A binder for this site has to satisfy two kinds of chemistry at once. Exposed tryptophan, leucine and proline side chains lie among arginines and aspartates, so covering the oily surface risks cutting charged groups off from water.

The target is the broad specificity phosphatase PhoE from Pseudonocardiaceae: MRLHLLAHAATTASRHARFPADEPLDDGGRRAASALAGVLAPPELLWCGPTRRCRETAELALPGRPVDGDAPAEPDPGAWVGRAPDDLAVEDPATLQAWLTDPDAAPPRGESLGALLGRVGAWMDALPRTDRAVVLAVVDPPVVRAAVAHALGAGPPGAWRVDVAPLSRCVLTGGDGRWNLRLG

The starting design is a 66-residue minibinder: MSFEEKVEELIKDLSEENREIGRIMFYRFRALVSDYSDPEVRKKSMNVFLVFLKAWAKEALKEENQ

The predicted pose of the binder on its target:
């Protein structure tokens, strides 16, 4: 299987440095996603995360193409939804420190990095190894980080070392619990 | 001076264990803000992180000297 992970296009949350709720793409994000139309090689299967930003990215990048299935959701931000990391650093430095240093720490009522890695890894390992299935999955940056870390056996520290820009593309090849990161 | 160099300067007097914790916090905060599409917002957020890190390093050094 060739699993292409496409990070969603920019939103107003990313422009204002906030943990996202379910904001739409911003104008720049919509233009950038639309620019992929007719350029992006059509996948055999199109999977999409549950957020508005993922759905809008998929529709603009592959107009008229029905979504064939679900992709993993972003980590639940819990009580941090809509908050700026800057404000958390001032208002609750101990909770931010714990979250930055402990993969099992979570935002209040949210999901930890460890939990995200576990469920994204399980999702990847349930996918069959096939030589000809090309899948495009439109996802959130934390899902891309988790997928790369899982494929490389890098764990939580490795996930934090993967930078994911809007509309970046990552290719993973494999299935049946064995994955390679493809560059180029 | 890069943010990496600024971080190393802030943590330089700490134990090896605490310097590593400081670096872990830096890389994870940097990953968080890498999702921001506006370079000025990213830079502002990293400067706030340096203020947070400086306060943390001051308390960590105080505890090491007790």
């Amino acid at each position: 299987m060739r699993l292409h992970l496409l990070a969603h296009a920019a939103t107003t949350a990313s422009r204002h440095a906030r943990f996202p709720a379910d904001e739409p793409l911003d104008d720049g994000g919509r233009r950038a996603a639309s620019a992929l139309a007719g350029v992006l090689a059509p996948p055999e299967l199109l999977w999409c995360g549950p957020t508005r930003r993922c759905r809008e990215t998929a529709e603009l990048a592959l107009p008229g193409r029905p979504v064939d299935g679900d992709a993993p959701a972003e980590p639940d931000p819990g009580a941090w939804v809509g908050r700026a990391p800057d404000d958390l650093a001032v208002e609750d430095p101990a909770t931010l420190q714990a979250w930055l240093t402990d993969p099992d720490a979570a935002p209040p009522r949210g999901e930890s990095l460890g939990a995200l890695l576990g469920r994204v890894g399980a999702w990847m390992d349930a996918l069959p190894r096939t030589d000809r299935a090309v899948v495009l999955a439109v996802v959130d940056p934390p899902v891309v980080r988790a997928a790369v870390a899982h494929a490389l056996g890098a764990g939580p520290p490795g996930a934090w070392r993967v930078d994911v820009a809007p509309l970046s593309r990552c290719v993973l090849t494999g299935g049946d619990g064995r994955w390679n990161l493809r560059l180029g | 001076m890069s943010f990496e160099e600024k971080v190393e300067e802030l943590i330089k007097d700490l134990s090896e264990e605490n310097r590593e914790i400081g670096r872990i916090m830096f890389y994870r905060f940097r990953a968080l803000v890498s999702d921001y599409s506006d370079p000025e917002v990213r830079k502002k957020s990293m400067n706030v992180f340096l203020v947070f890190l400086k306060a943390w390093a001051k308390e960590a050094l105080k505890e090491e000297n007790q």

Every structure and every effect on binding described here comes from computation, with no experiment behind it. Each design edits the best binder so far, called the parent sequence, and is compared with it.

The first edit is Ile24Tyr, in the binder's second helix, where isoleucine only grazes the target's Leu100. As a result, predicted affinity is neither gained nor lost. The tyrosine reaches target Leu100, Thr101, Pro157 and Trp160 and hydrogen-bonds to the tryptophan. The contacts do not explain why this earns nothing, and the parent sequence stays.

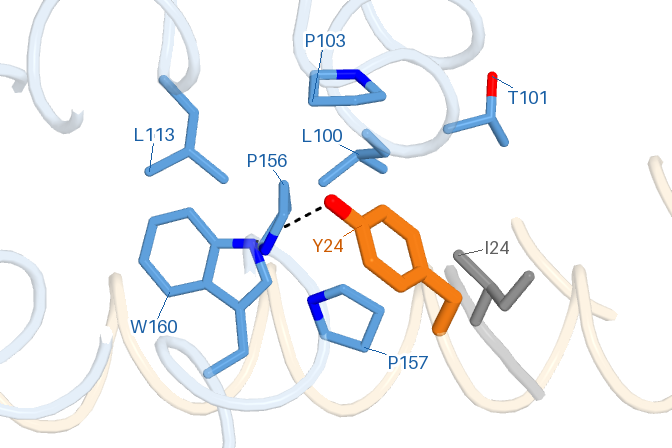
Ile24Tyr near target Leu100, Thr101, Pro157 and Trp160, with the old side chain gray, the new one orange and target residues blue. These views use one predicted model apiece and draw its polar contacts as dashes; the text goes by what most predictions agree on, which may be fewer bonds.

Asp35Gln + Ser45Asp changes a loop aspartate that forms a salt bridge with target Arg145 and a third-helix serine that hydrogen-bonds to target Asp86. The model reports impaired binding. Gln35 touches target Pro141 and hydrogen-bonds to Arg145, while Asp45 loses the link to Asp86. Giving up either original interaction could be the cost.

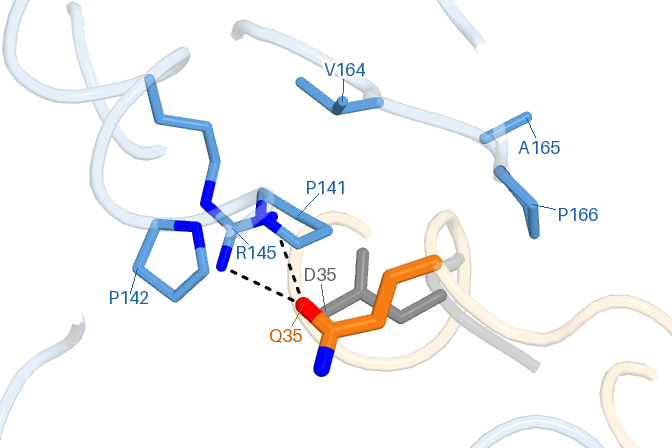
Asp35Gln beside target Pro141 and Arg145.

Arg28Phe replaces a second-helix arginine that lies against target Leu100 and Trp160 and hydrogen-bonds to the Leu100 backbone. Against the parent sequence, predicted binding is equivalent, and the arginine stays. The ring covers target Trp99, Leu100 and Trp160, so aromatic packing may make up for the lost hydrogen bond.

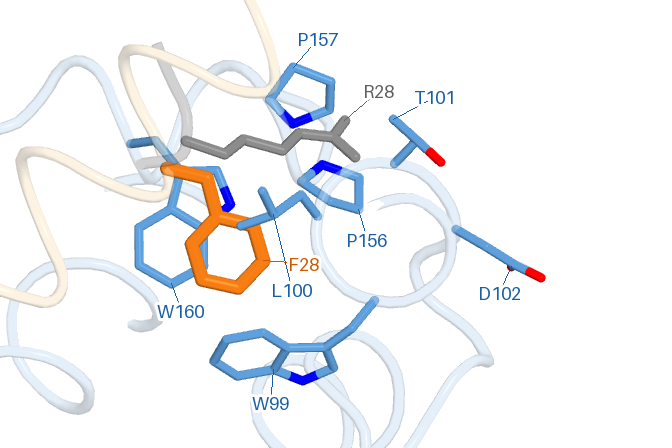
Arg28Phe among target Trp99, Leu100 and Trp160.

Ile24Pro returns to the isoleucine at the edge of target Leu100. Bearing this edit, the binder is predicted to bind less strongly. Proline makes no lasting target contact and, lacking a backbone NH, probably disturbs the helix in a way tyrosine does not.

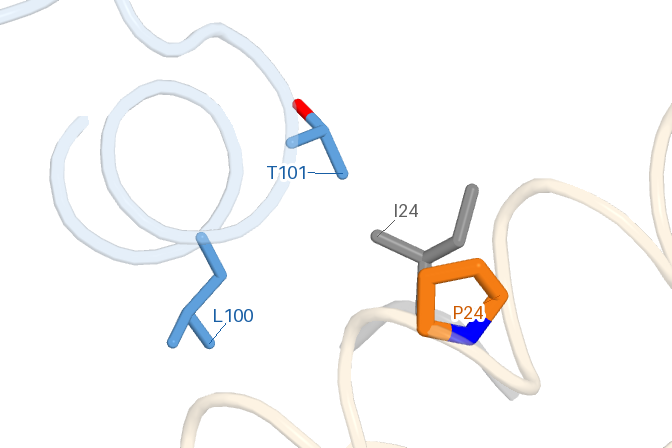
Ile24Pro near target Leu100 and Thr101.

Ala31Ile + Phe52Ile alters a second-helix alanine resting on target Trp160 and a third-helix ring spanning target Ala89, Pro93 and Gln97. The computed verdict is a large loss. Ile31 adds contact with target Arg145, but Ile52 keeps only Ala89. Lost ring coverage is a plausible cause, though crowding at position 31 could contribute.

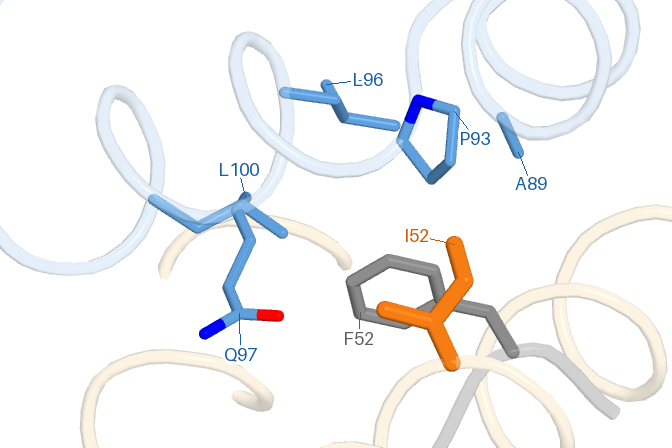
Phe52Ile facing target Ala89, Pro93 and Gln97.

Phe29Trp + Ser37Ala changes a second-helix ring touching target Pro85 and Leu100, and a loop serine skimming target Ser14 and Arg15. As a result, predicted affinity is gained, and both edits enter the parent sequence. Trp29 extends to target Leu96, while Ala37 rests on Arg15 and shares a backbone hydrogen bond with Ser14. A broader ring and a closer loop may both help.

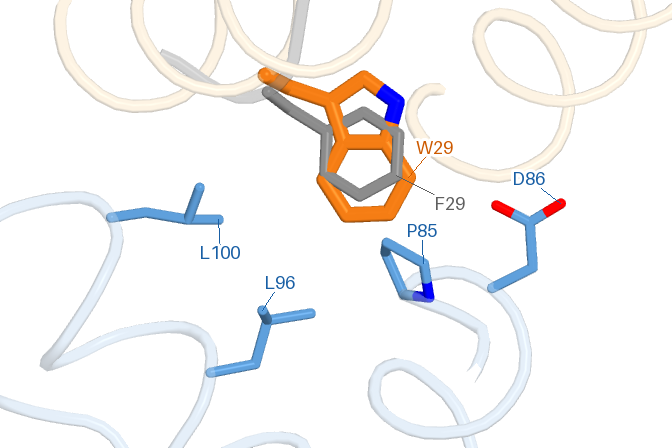
Phe29Trp among target Pro85, Asp86, Leu96 and Leu100.

Tyr36Phe removes the hydroxyl from a loop residue lying on target Ala17. The model reports improved binding, and the edit is carried forward. Phe36 touches target Pro85 as well as Ala17, and binder Trp56 meets target Gln97. Without a hydroxyl to keep hydrated, the ring may settle more easily on nonpolar surface.

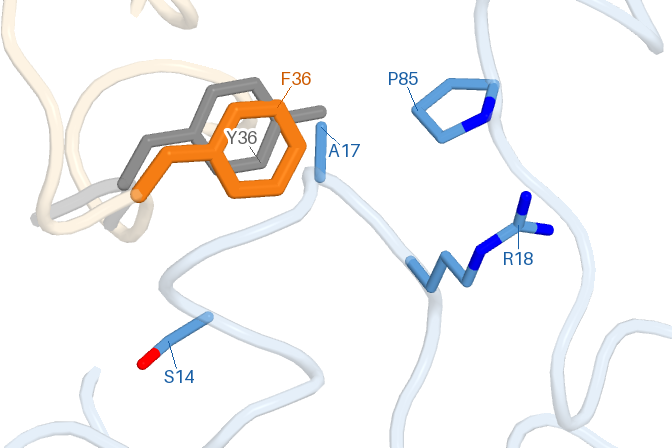
Tyr36Phe near target Ser14, Ala17 and Pro85.

Leu32Ala + Asp38Glu shortens a second-helix leucine contacting target Phe19, Pro85 and Trp99, and lengthens a loop aspartate that scarcely reaches target Ser14 and Arg15. Against the parent sequence, predicted binding is stronger, and both edits are kept. Ala32 retains only Trp99, while Glu38 engages Arg15 through a salt bridge and a backbone hydrogen bond. The longer acid may supply the gain, or the smaller residue may let the binder reseat.

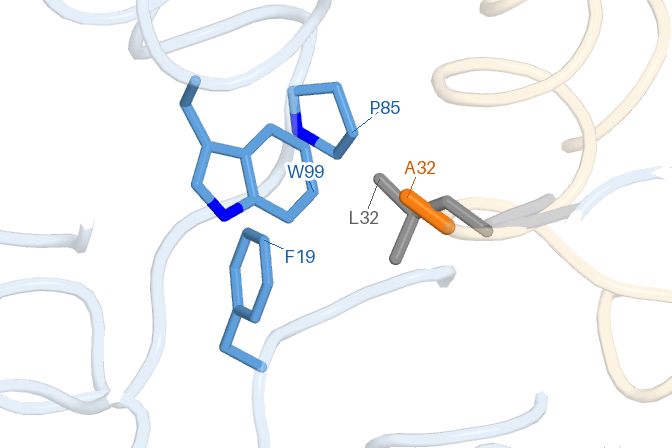
Leu32Ala beside target Phe19, Pro85 and Trp99.

Phe36Leu edits the loop ring, which in the new parent sequence sits among target His8, Ala10, Ser14, Pro141, Ala165 and Pro166. With this edit, the binder is expected to bind less strongly. Leucine keeps just Ser14 and Pro166, suggesting that the pocket needs the ring's size and shape as well as its oiliness.

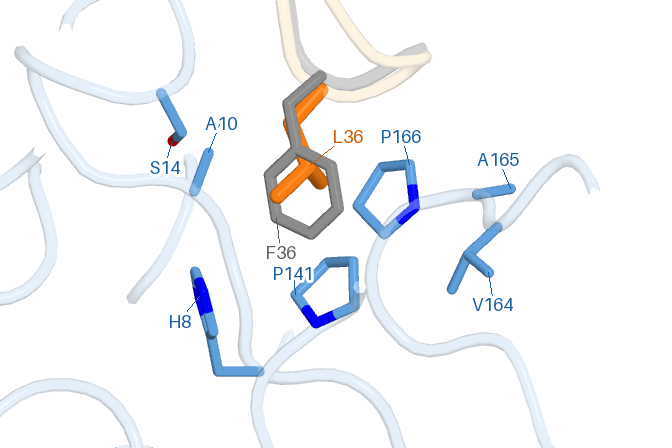
Phe36Leu among target His8, Ala10, Ser14, Pro141 and Pro166.

Arg28Leu replaces the arginine that now lies across target Trp99, Leu100 and Trp160 and hydrogen-bonds to the Trp99 backbone. The predicted verdict is a large loss. Leucine keeps those neighbors and adds target Leu113, but cannot make the hydrogen bond. Aliphatic packing apparently fails to compensate as the flat phenylalanine ring may have done earlier.

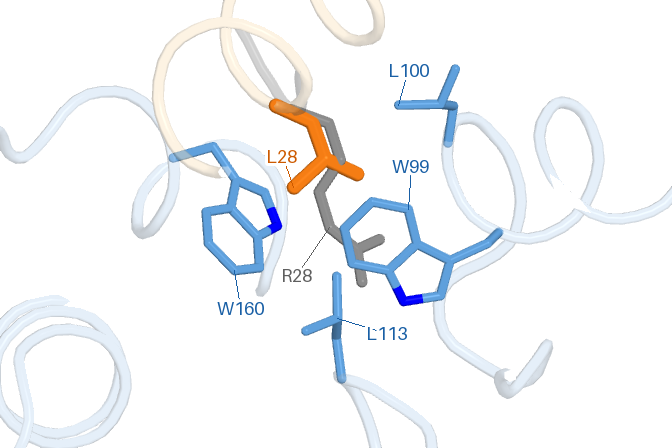
Arg28Leu among target Trp99, Leu100, Leu113 and Trp160.

Arg28Met puts a flexible, unbranched chain in place of the same arginine on that tryptophan and leucine patch. As a result, predicted affinity is lost. Methionine touches the same target residues as leucine and also lacks the backbone hydrogen bond, again suggesting that arginine's flat, polar tip matters.

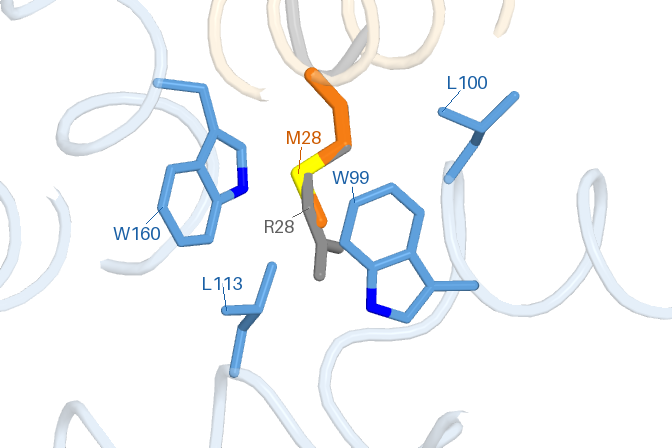
Arg28Met with target Trp99, Leu100, Leu113 and Trp160.

Arg28Ile + Asp35Trp changes that arginine along with the loop aspartate, which now touches target Ala165 and lies near the like-charged Asp163. The model reports severely impaired binding. Ile28 loses the hydrogen bond, Trp35 leans on Asp163, and binder Phe36 leaves target His8, Ala10 and Ser14. The arginine's removal could be enough, but the two effects cannot be separated.

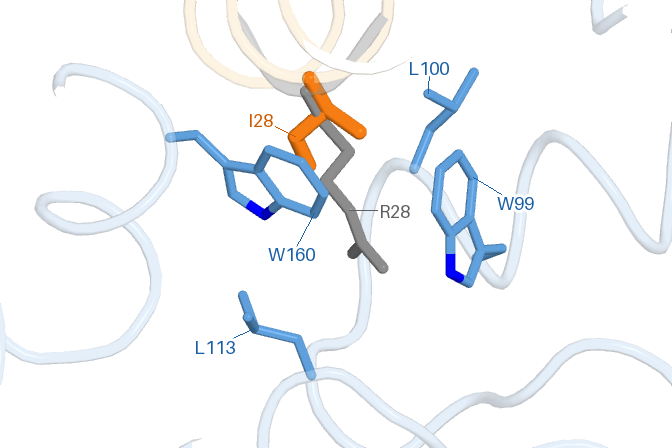
Arg28Ile beside target Trp99, Leu100 and Trp160.

Ile21Met + Arg30Leu alters two second-helix residues, an isoleucine brushing target Thr101 and an arginine salt-bridged to target Asp163. Against the parent sequence, modelled binding is far weaker. Met21 settles on Thr101, but Leu30 finds no steady partner, and binder Glu38 loses its salt bridge to target Arg15. The missing charge pairs are the likeliest explanation, although neither edit is tested alone.

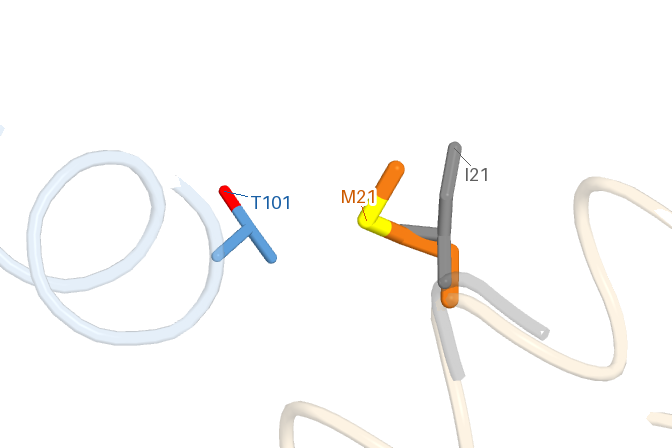
Ile21Met next to target Thr101.

Ala37Ser restores the original loop serine where alanine now lightly touches target Ser14, Arg15 and Ala17. Bearing this edit, the binder is predicted to bind less strongly. Serine's own contacts are similarly faint, but binder Phe36 loses target Ala10 and binder Asp35 loses target Ala165. Alanine may therefore help indirectly, by positioning the loop.

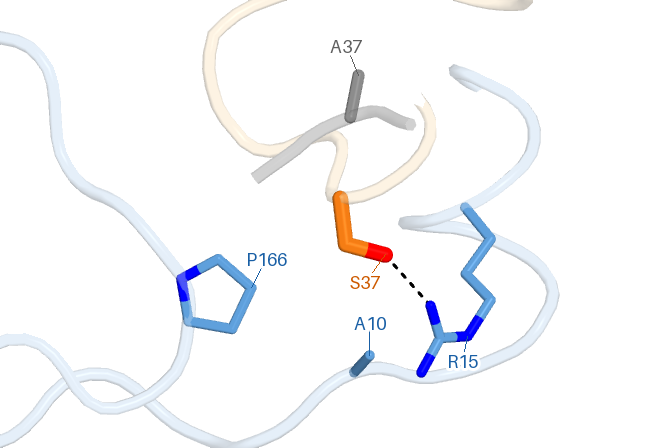
Ala37Ser near target Ala10, Arg15 and Pro166, with the old binder laid onto the new pose.

Asp35Pro replaces the loop aspartate beside target Ala165 and Asp163. The computed verdict is neutral, so the aspartate stays. Proline rests on Asp163, while binder Phe36 trades target His8, Ala10 and Ser14 for Asp163 and Val164. Relief of charge repulsion may offset the ring's displacement.

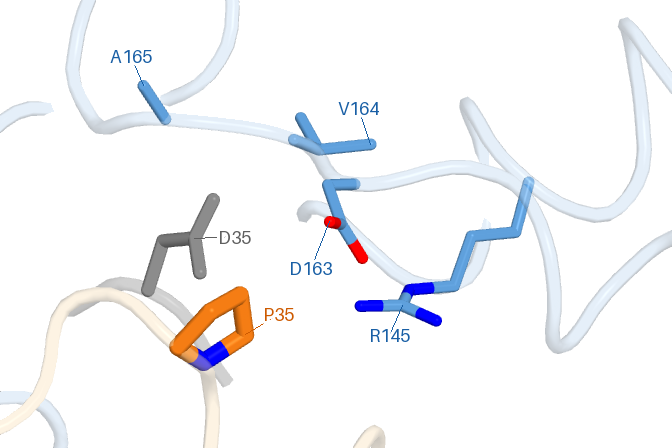
Asp35Pro near target Arg145, Asp163, Val164 and Ala165.

Tyr27Glu + Trp29Arg changes two second-helix aromatics: the tyrosine lies on target Trp160 and Arg161, and the tryptophan covers target Pro85, Asp86, Ala89, Leu96 and Leu100. As a result, much predicted affinity is lost. Glu27 hardly reaches Arg161, and Arg29 keeps only Pro85. Opposite charges are nearby, yet neither forms a salt bridge, so the lost packing probably goes unrepaid.

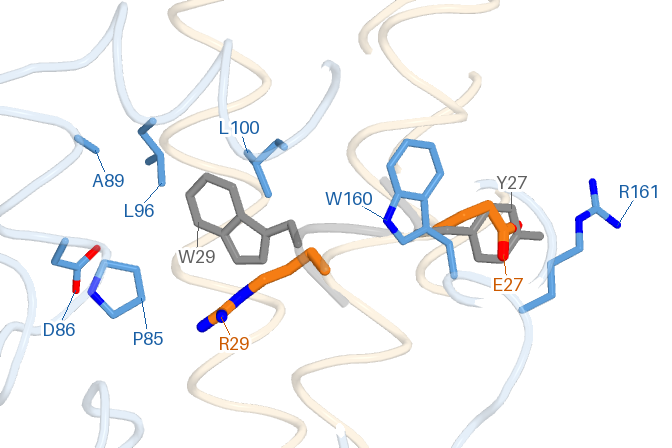
Tyr27Glu + Trp29Arg with target Pro85, Asp86, Leu96, Leu100, Trp160 and Arg161.

Arg28Thr + Arg30Lys edits the arginines that engage the target's Trp99 backbone and Asp163, respectively. The model reports greatly impaired binding. Lys30 preserves the salt bridge, while Thr28 hydrogen-bonds to the target's Leu100 backbone but loses Trp99 altogether. A hydrogen bond without broad coverage may be insufficient at position 28, though lysine could share the blame.

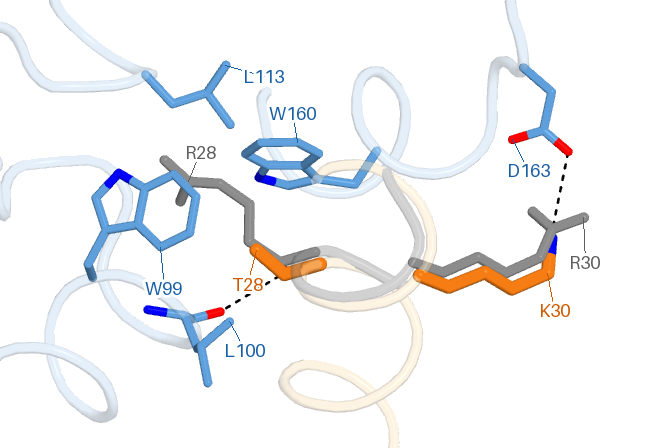
Arg28Thr + Arg30Lys with target Trp99, Leu100, Trp160 and Asp163.

The best design overall carries Phe29Trp + Leu32Ala + Tyr36Phe + Ser37Ala + Asp38Glu. Its interface is modelled with confidence, and it is predicted to bind far better than the starting design: MSFEEKVEELIKDLSEENREIGRIMFYRWRAAVSDFAEPEVRKKSMNVFLVFLKAWAKEALKEENQ

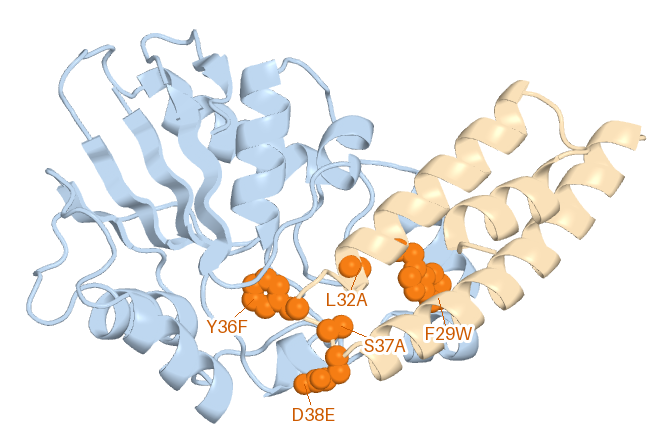
The final complex, with the target pale blue, the binder pale orange and side chains that differ from the start as orange spheres.

The predictions favor a helix that covers the target's oily surface with broad side chains. Binder Trp29 spans target Pro85, Leu96 and Leu100, binder Tyr27 covers target Trp160, and Phe52 on the neighboring helix covers target Pro93, although each is tested only in paired edits. Position 28 does best with arginine, which combines packing with a hydrogen bond to the target's backbone; phenylalanine matches it in the starting design. At the charged edges, the favored design pairs binder Arg30 with target Asp163 and binder Glu38 with target Arg15, and keeps binder Ser45 against target Asp86.

In the binder's loop, the predictions prefer phenylalanine at 36 to tyrosine or leucine, and alanine at 37 to serine. Position 35 tolerates proline, and helix position 32 can be small. They argue against aliphatic residues at 28, proline at helix position 24, and trading the interface's aromatic rings for smaller or charged side chains.